Substitutions in a nanobody against a zinc-finger domain protein

The target is the transcription factor zinc-finger domain-containing protein from Gemmatimonadaceae bacterium, possibly shown as a single domain.

Target sequence: MKSLWSAGDLVASNCPHCRKPVQARFELRTVRMPRSRLSVPNVLVDVCAICENVLGIPSQSIPQLREAGMAK

Starting nanobody: QVQLQESGGGLVQAGGSLRLSCTTSGLTSLNYEISWFRQAPGEEREFVGAIILLTGTTDYADSVKGRFTISRDNAKNTFYLQMNSLKTEDTAVYYCAALRLEFSGSPDVLEYWGQGTQVTVSS

Predicted structure:
């Protein structure tokens, strides 16, 4: 299994918006927290290659989000 | 889609403890914060505490810090609010909610709410 993902990588996934199996593409996005409005730029996420909705966030991105102040 | 159902509310004496449950379905990703809110009659809805699913970090309102704890059952889609040292001012309808993280370039910012469970703390 690949241990690190990069922008542009593809993975098979399922999209709840398209309601079918899709390819997901890894991209960098800004993540905004719902209550604090804290924005974390350059977070690697995977998006549906069809509708471009974010499907998930890989575990390699979690330390970045934690450090940016989820607990602050 | 995402559905949340609270349970475990009831009548409890001041100083007592109560554990609320929030059973979820349709959470297909960790792109959510699971939050507890409460509302007393005639008052605005008040934040109680939250857990960020991606990081496992928790946050609490100052009025409940040290008394309330959020936890998760890893085997189930269930989140708990453990309420200790309850006070009469904790009396409210408690709601759990799933608040989606917002991503640049994505059209959806969504929140989902449960129906609420009543907690009454008697003196």
């Amino acid at each position: 299994m690949k241990s690190l993902w990069s922008a542009g990588d593809l993975v098979a996934s399922n999209c709840p918006h398209c309601r079918k199996p899709v390819q997901a593409r890894f991209e960098l996005r800004t993540v905004r927290m719902p209550r604090s409005r804290l924005s974390v730029p350059n977070v690697l996420v995977d998006v549906c290659a069809i509708c471009e909705n974010v499907l998930g966030i890989p575990s390699q991105s979690i330390p970045q989000l934690r450090e940016a102040g989820m607990a602050k | 889609q995402v559905q949340l159902q609270e349970s475990g509310g009831g009548l409890v004496q001041a100083g007592g403890s109560l554990r609320l449950s929030c059973t979820t379905s349709g959470l297909t990703s960790l792109n959510y914060e699971i939050s507890w809110f409460r509302q007393a009659p005639g008052e605005e809805r008040e934040f109680v505490g939250a857990i960020i699913l991606l990081t496992g970090t928790t946050d609490y309102a100052d009025s409940v810090k040290g008394r309330f704890t959020i936890s998760r059952d890893n085997a189930k889609n269930t989140f708990y609010l453990q309420m200790n040292s309850l006070k009469t001012e904790d009396t409210a309808v408690y709601y759990c909610a799933a608040l989606r993280l917002e991503f640049s370039g994505s059209p959806d910012v969504l929140e989902y709410w449960g129906q609420g469970t009543q907690v009454t703390v008697s003196s």

Structures and outcomes alike are computed, not measured: each effect on binding is a judgement drawn from how a structure prediction model scored the interface. Residues are numbered sequentially along each chain shown.

The first step makes two substitutions in the starting nanobody, which serves as the baseline: Glu33 to Arg in CDR1 and Glu102 to Tyr in CDR3. The baseline's predicted placement on the target is too uncertain to say what either glutamate touches. The pair is predicted to bind worse, and the baseline stays. The new placement is equally uncertain. The target is rich in arginine, so losing two negative charges and adding a positive one may be unhelpful.

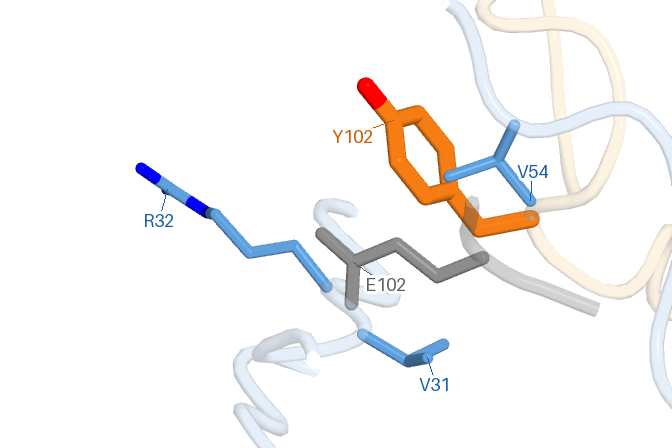
Glu102 to Tyr, with the old side chain in gray, the new one in orange and target residues Val31, Arg32 and Val54 in blue; the old binder is laid onto the new pose. The close-ups each come from a single predicted structure, whose polar contacts are dashed; some don't hold up in repeat predictions, and the text doesn't count them.

The second step combines Ser29 to Thr, near CDR1, with Phe103 to Lys in CDR3. Neither old residue has contacts that can be read with confidence. The calculation disfavors the combination, so the baseline is kept. No reliable contacts emerge for the new residues either. Replacing an aromatic ring with a positive charge, facing an arginine-rich target, is a possible reason.

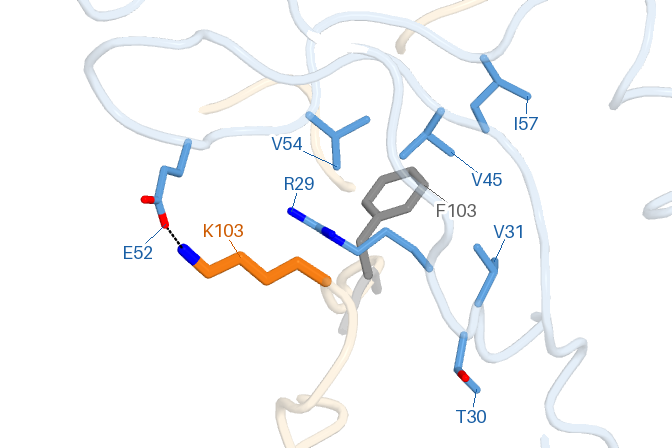
Phe103 to Lys, with target residues Arg29, Thr30, Val31, Val45, Glu52, Val54 and Ile57.

Next, Glu33 to Tyr is paired with Phe103 to Lys. The baseline's contacts at both positions remain unresolved. This version is computed to be unfavorable and is set aside. Its own pose is no clearer, but the pair removes a negative charge in CDR1 and an aromatic ring in CDR3, and either loss could matter.

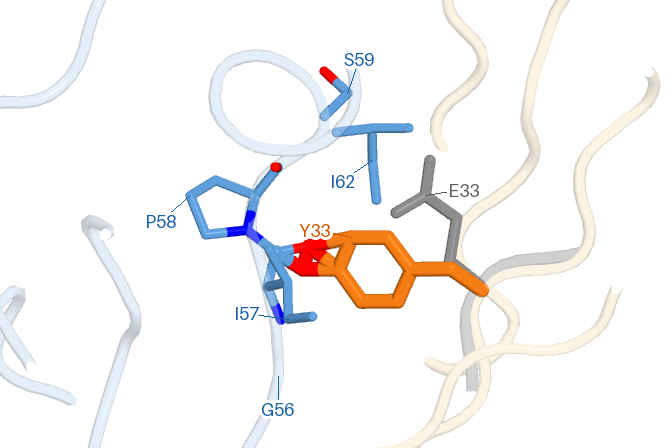
Glu33 to Tyr, with target residues Gly56, Ile57, Pro58, Ser59 and Ile62; the old binder is laid onto the new pose.

The fourth step changes Glu33 to Phe and, in CDR2, Asp59 to Ala. What the two acidic residues touch is still unknown. The double substitution is predicted to bind worse, leaving the baseline in place. The new contacts cannot be trusted. Both changes erase negative charge, a plausible handicap against so many target arginines.

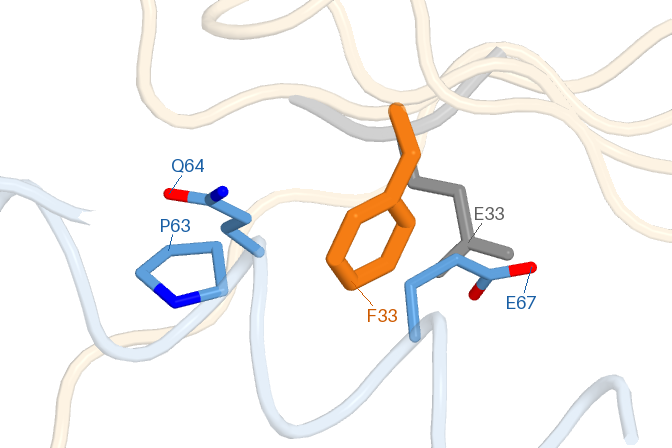
Glu33 to Phe, with target residues Pro63, Gln64 and Glu67; the old binder is laid onto the new pose.

The same two positions change again, Glu33 to Ile and Asp59 to Asn, with no dependable baseline contacts to compare. The calculation disfavors this pair too, and the baseline does not move. The pose stays unresolved. Asparagine keeps the polarity of aspartate but not its charge, so the result fits the idea that charge matters here, without showing which position counts.

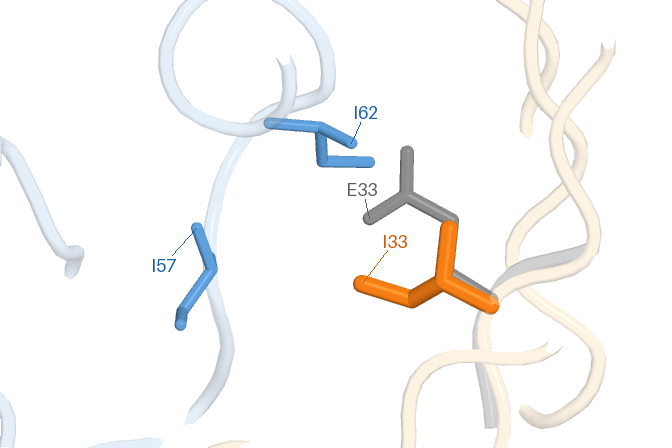
Glu33 to Ile, with target residues Ile57 and Ile62; the old binder is laid onto the new pose.

The sixth step joins Ala50 to Met in CDR2 with Phe103 to Leu in CDR3, both starting from positions whose contacts are undefined. The result is computed to be unfavorable, and the baseline is retained. Again no contacts can be assigned. Leucine is hydrophobic but lacks the aromatic ring, while methionine is much bulkier than alanine; either could contribute.

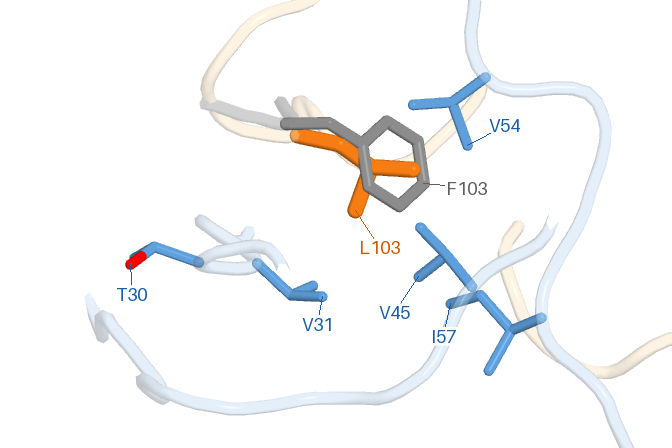
Phe103 to Leu, with target residues Thr30, Val31, Val45, Val54 and Ile57.

Two neighbors in CDR3 now change together: Phe103 to Pro and Ser104 to Asp. Their baseline contacts are still unclear. The pair is predicted to bind worse and is not carried forward. With no reliable new pose, the cause stays open, though the aromatic ring is lost once more.

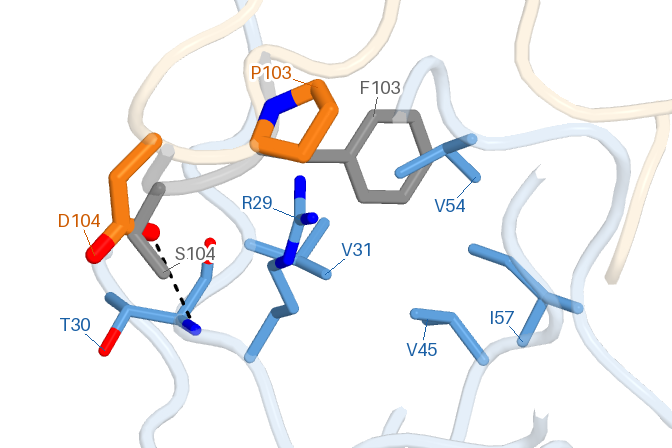
Phe103 to Pro and Ser104 to Asp, with target residues Arg29, Thr30, Val31, Val45, Val54 and Ile57.

The eighth step pairs Ala50 to Gly in CDR2 with Ser106 to Asn in CDR3, again from an unresolved pose. This combination is favored by the calculation and becomes the baseline. The placement is now clear enough to read: Gly50 has no lasting contact with the target, while Asn106 hydrogen-bonds to the target's Arg29 and Asn53 and rests against Asn53. Asparagine's larger polar side chain may help, but the two substitutions are not separated.

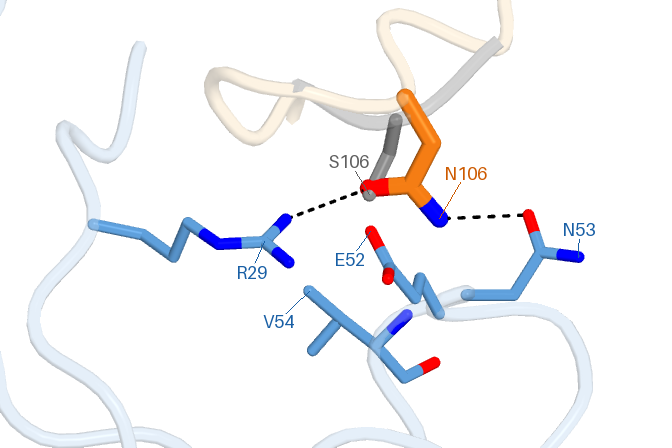
Ser106 to Asn, with target residues Arg29, Glu52, Asn53 and Val54.

Next come Ser104 to Asp and Gly105 to Ala, side by side in CDR3. In the baseline, Ser104 hydrogen-bonds through its backbone to the target's Arg29 and to the backbone of Thr30; its side chain also bonds to the Thr30 backbone and lies against that residue. Gly105 only grazes Arg29. The pair is computed to be unfavorable, and the baseline holds. A trustworthy pose disappears, perhaps because the larger, charged aspartate does not suit serine's close-fitting place.

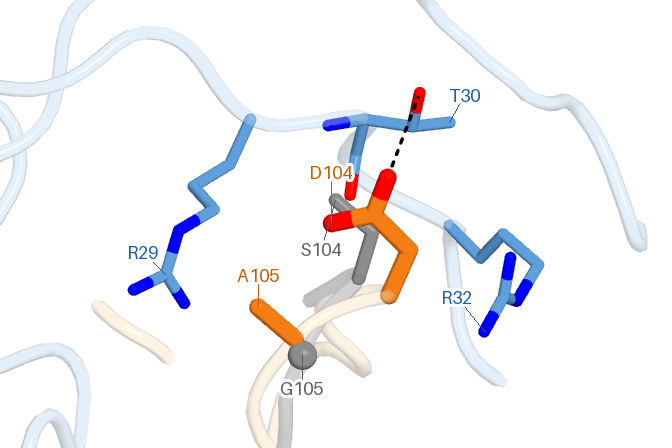
Ser104 to Asp and Gly105 to Ala, with target residues Arg29, Thr30 and Arg32.

The tenth step makes two conservative substitutions in CDR2, Ile52 to Val and Leu54 to Ile. Ile52 lies against the target's Met33, and Leu54 against its Ile57 and Ile62. The pair is predicted to bind far better and becomes the baseline. Both new residues keep those hydrophobic contacts. Elsewhere, the binder's Phe37 gains contact with the target's Arg35, while Glu33 loses a salt bridge to it. These contacts do not explain so large a gain.

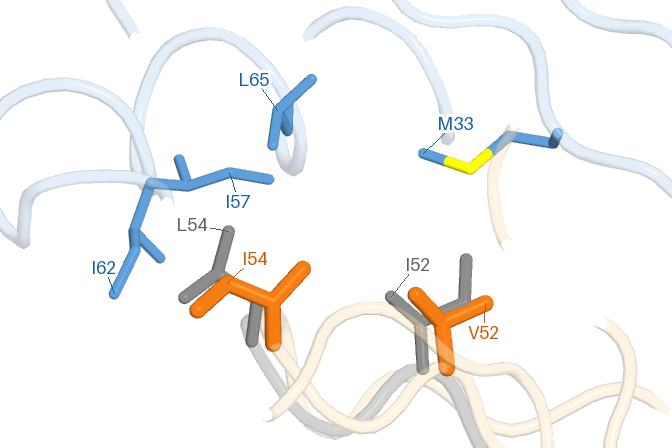
Leu54 to Ile and Ile52 to Val, with target residues Met33, Ile57, Ile62 and Leu65.

Three substitutions follow: Val52 to Phe and Thr57 to Ile in CDR2, and Gly105 to Ala in CDR3. Val52 rests on the target's Met33; Thr57 and Gly105 make only marginal contact with Arg66 and Arg29. The set is strongly disfavored by the calculation, so the baseline stands. Phe52 adds contact with Pro34, Ile57 of the binder lies more fully against Arg66, and Glu33 regains its salt bridge to Arg35. However, Ser104 no longer rests on Thr30, and Asn106 loses its bond to Arg29. The added bulk in CDR2 may disturb CDR3.

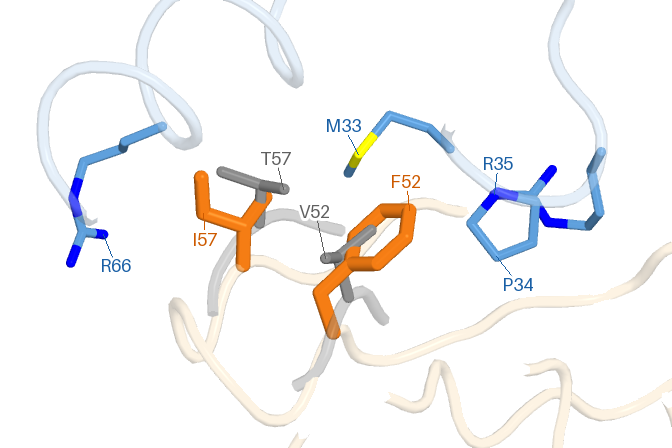
Val52 to Phe and Thr57 to Ile, with target residues Met33, Pro34, Arg35 and Arg66.

The next step trims three hydrophobic residues: Ile54 to Val in CDR2, and Leu101 to Gly and Phe103 to Ile in CDR3. Ile54 touches the target's Ile57 and Ile62, Leu101 touches Val31 and Met33, and Phe103 lies among Val31, Val45, Val54 and Ile57. The triple substitution is computed to be very unfavorable, and the baseline remains. The pose becomes unreliable, which fits a loss of hydrophobic surface, though the three shares cannot be divided.

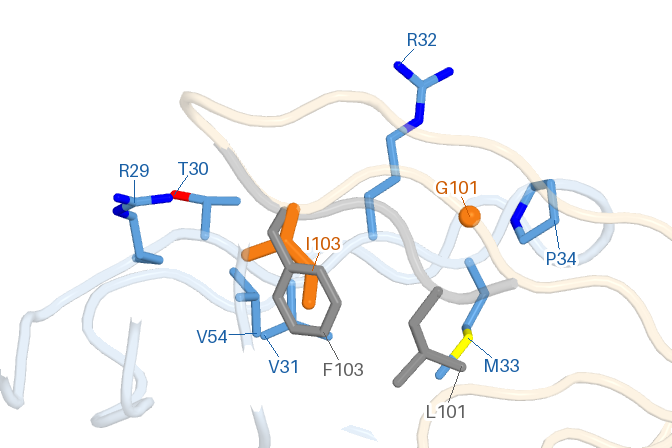
Phe103 to Ile and Leu101 to Gly, with target residues Arg29, Thr30, Val31, Arg32, Met33, Pro34 and Val54.

Thr55 to Val in CDR2 is now combined with Ser104 to His and Gly105 to Thr in CDR3. Thr55 rests on the target's Leu65 and Arg66 and forms a backbone hydrogen bond to Arg66. Ser104 keeps its bonds to Arg29 and Thr30, and Gly105 grazes Arg29. The trio is predicted to bind far worse and is dropped. Val55 preserves every contact of threonine, and Thr105 gains a hydrogen bond to Arg29, but His104 keeps only its contact with Thr30. That loss of hydrogen bonds is a likely contributor.

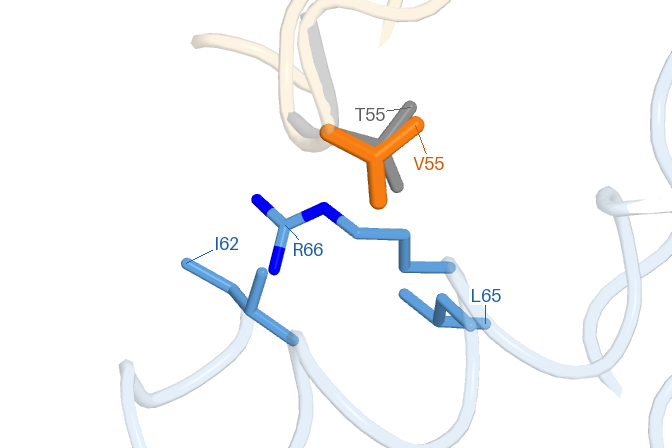
Thr55 to Val, with target residues Ile62, Leu65 and Arg66.

The following step changes Gly50 to Ala, Ile54 to Leu and Asn106 to Ser. Gly50 has no steady contact, Ile54 rests on the target's Ile57 and Ile62, and Asn106 bonds to Arg29, Asn53 and the backbone of Val54. The set is disfavored by the calculation, and the baseline is unchanged. Leu54 keeps its predecessor's contacts, but Ser106 retains only the bond to Arg29. The shorter side chain's lost contacts may contribute, yet all three changes are entangled.

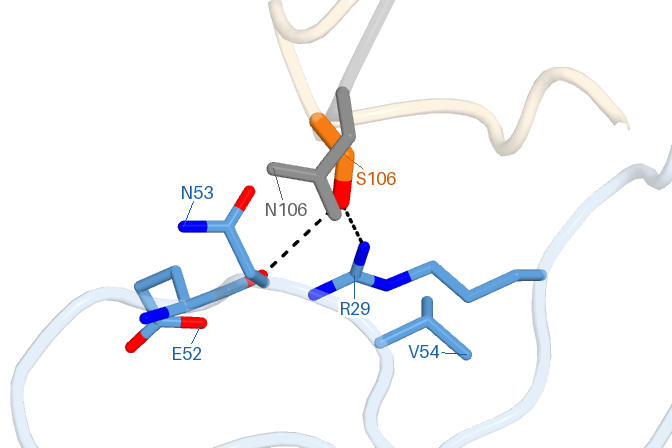
Asn106 to Ser, with target residues Arg29, Glu52, Asn53 and Val54.

Asn106 to Ser returns, this time with Thr57 to Ser in CDR2 and Glu111 to Asp in CDR3. Asn106 has the contacts just described, Thr57 barely meets Arg66, and Glu111 has no steady contact. This version is computed to be favorable and becomes the baseline. Ser106 bonds to the target's Arg29 and the backbone of Glu52; Ser57 and Asp111 have no lasting contacts. Pro107 now rests on Glu52 and Asn53, and Glu33 regains its salt bridge to Arg35, though Val52 loses Met33. The smaller serine may leave room for Pro107.

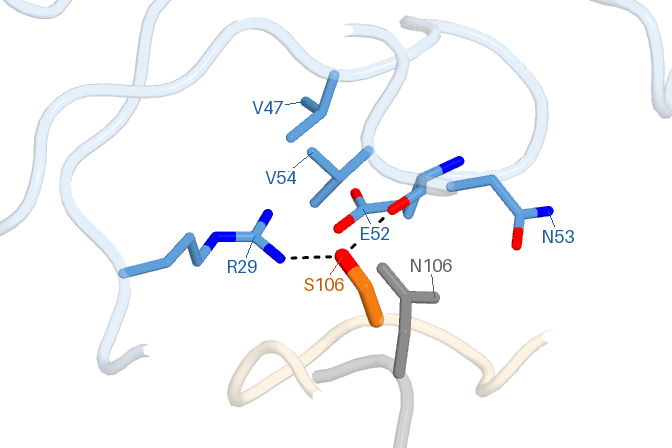
Asn106 to Ser, with target residues Arg29, Val47, Glu52, Asn53 and Val54.

Another step changes Leu101 to Gln and Phe103 to Met, both in CDR3. Leu101 rests on the target's Val31, Met33 and Pro34; Phe103 lies among Val31, Val45, Val54 and Ile57. The pair is predicted to bind far worse, so the baseline survives. The pose is no longer dependable. Glutamine's polarity suits that hydrophobic surface poorly, and methionine lacks an aromatic ring, so either may be at fault.

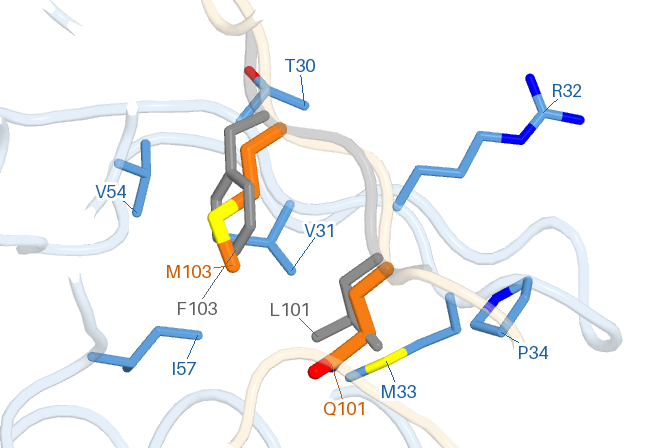
Phe103 to Met and Leu101 to Gln, with target residues Thr30, Val31, Arg32, Met33, Pro34, Val54 and Ile57.

That was the last step. The best design overall is the one carrying Ser57, Ser106 and Asp111, predicted to bind far better than the start and now with a confident pose. It differs from the start by Gly50, Val52, Ile54, Ser57 and Asp111; position 106 is back to its original serine.

Final nanobody: QVQLQESGGGLVQAGGSLRLSCTTSGLTSLNYEISWFRQAPGEEREFVGGIVLITGSTDYADSVKGRFTISRDNAKNTFYLQMNSLKTEDTAVYYCAALRLEFSGSPDVLDYWGQGTQVTVSS

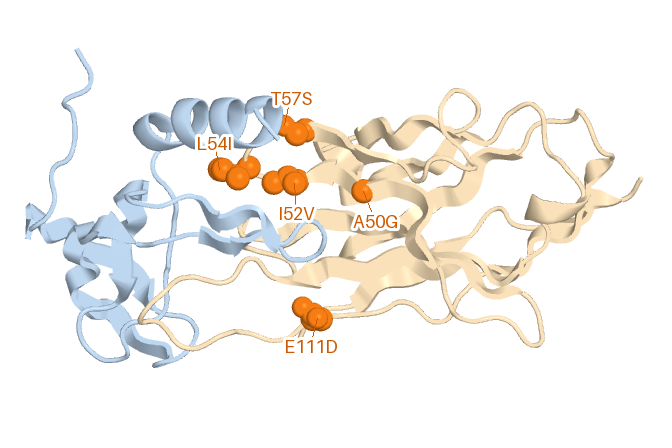
The whole final complex, with the target in pale blue, the binder in pale orange and the side chains that differ from the start as orange spheres.

What the predictions favor is a hydrophobic center framed by acidic and small polar residues. Leu101 and Phe103 reach the target's valines, Met33, Pro34 and Ile57; every replacement tried there fares worse, always in company, so a large hydrophobic residue at 101 and an aromatic one at 103 are the safer choices. Ile54 covers Ile57 and Ile62, and swaps to valine or leucine appear only in losing sets. Around this center, Glu33 and Asp59 pair with Arg35, and Glu102 with Arg32 and Arg37. Keeping these negative charges looks sensible, although the baseline once improved while the Glu33 salt bridge was absent.

Ser104 is best kept small and polar, since aspartate and histidine both accompany losses. Position 106 accepts asparagine or serine, depending on its surroundings. Bulk at 50, 52 or 57 is best avoided, as is altering Gly105, but these warnings rest on combined substitutions and remain tentative.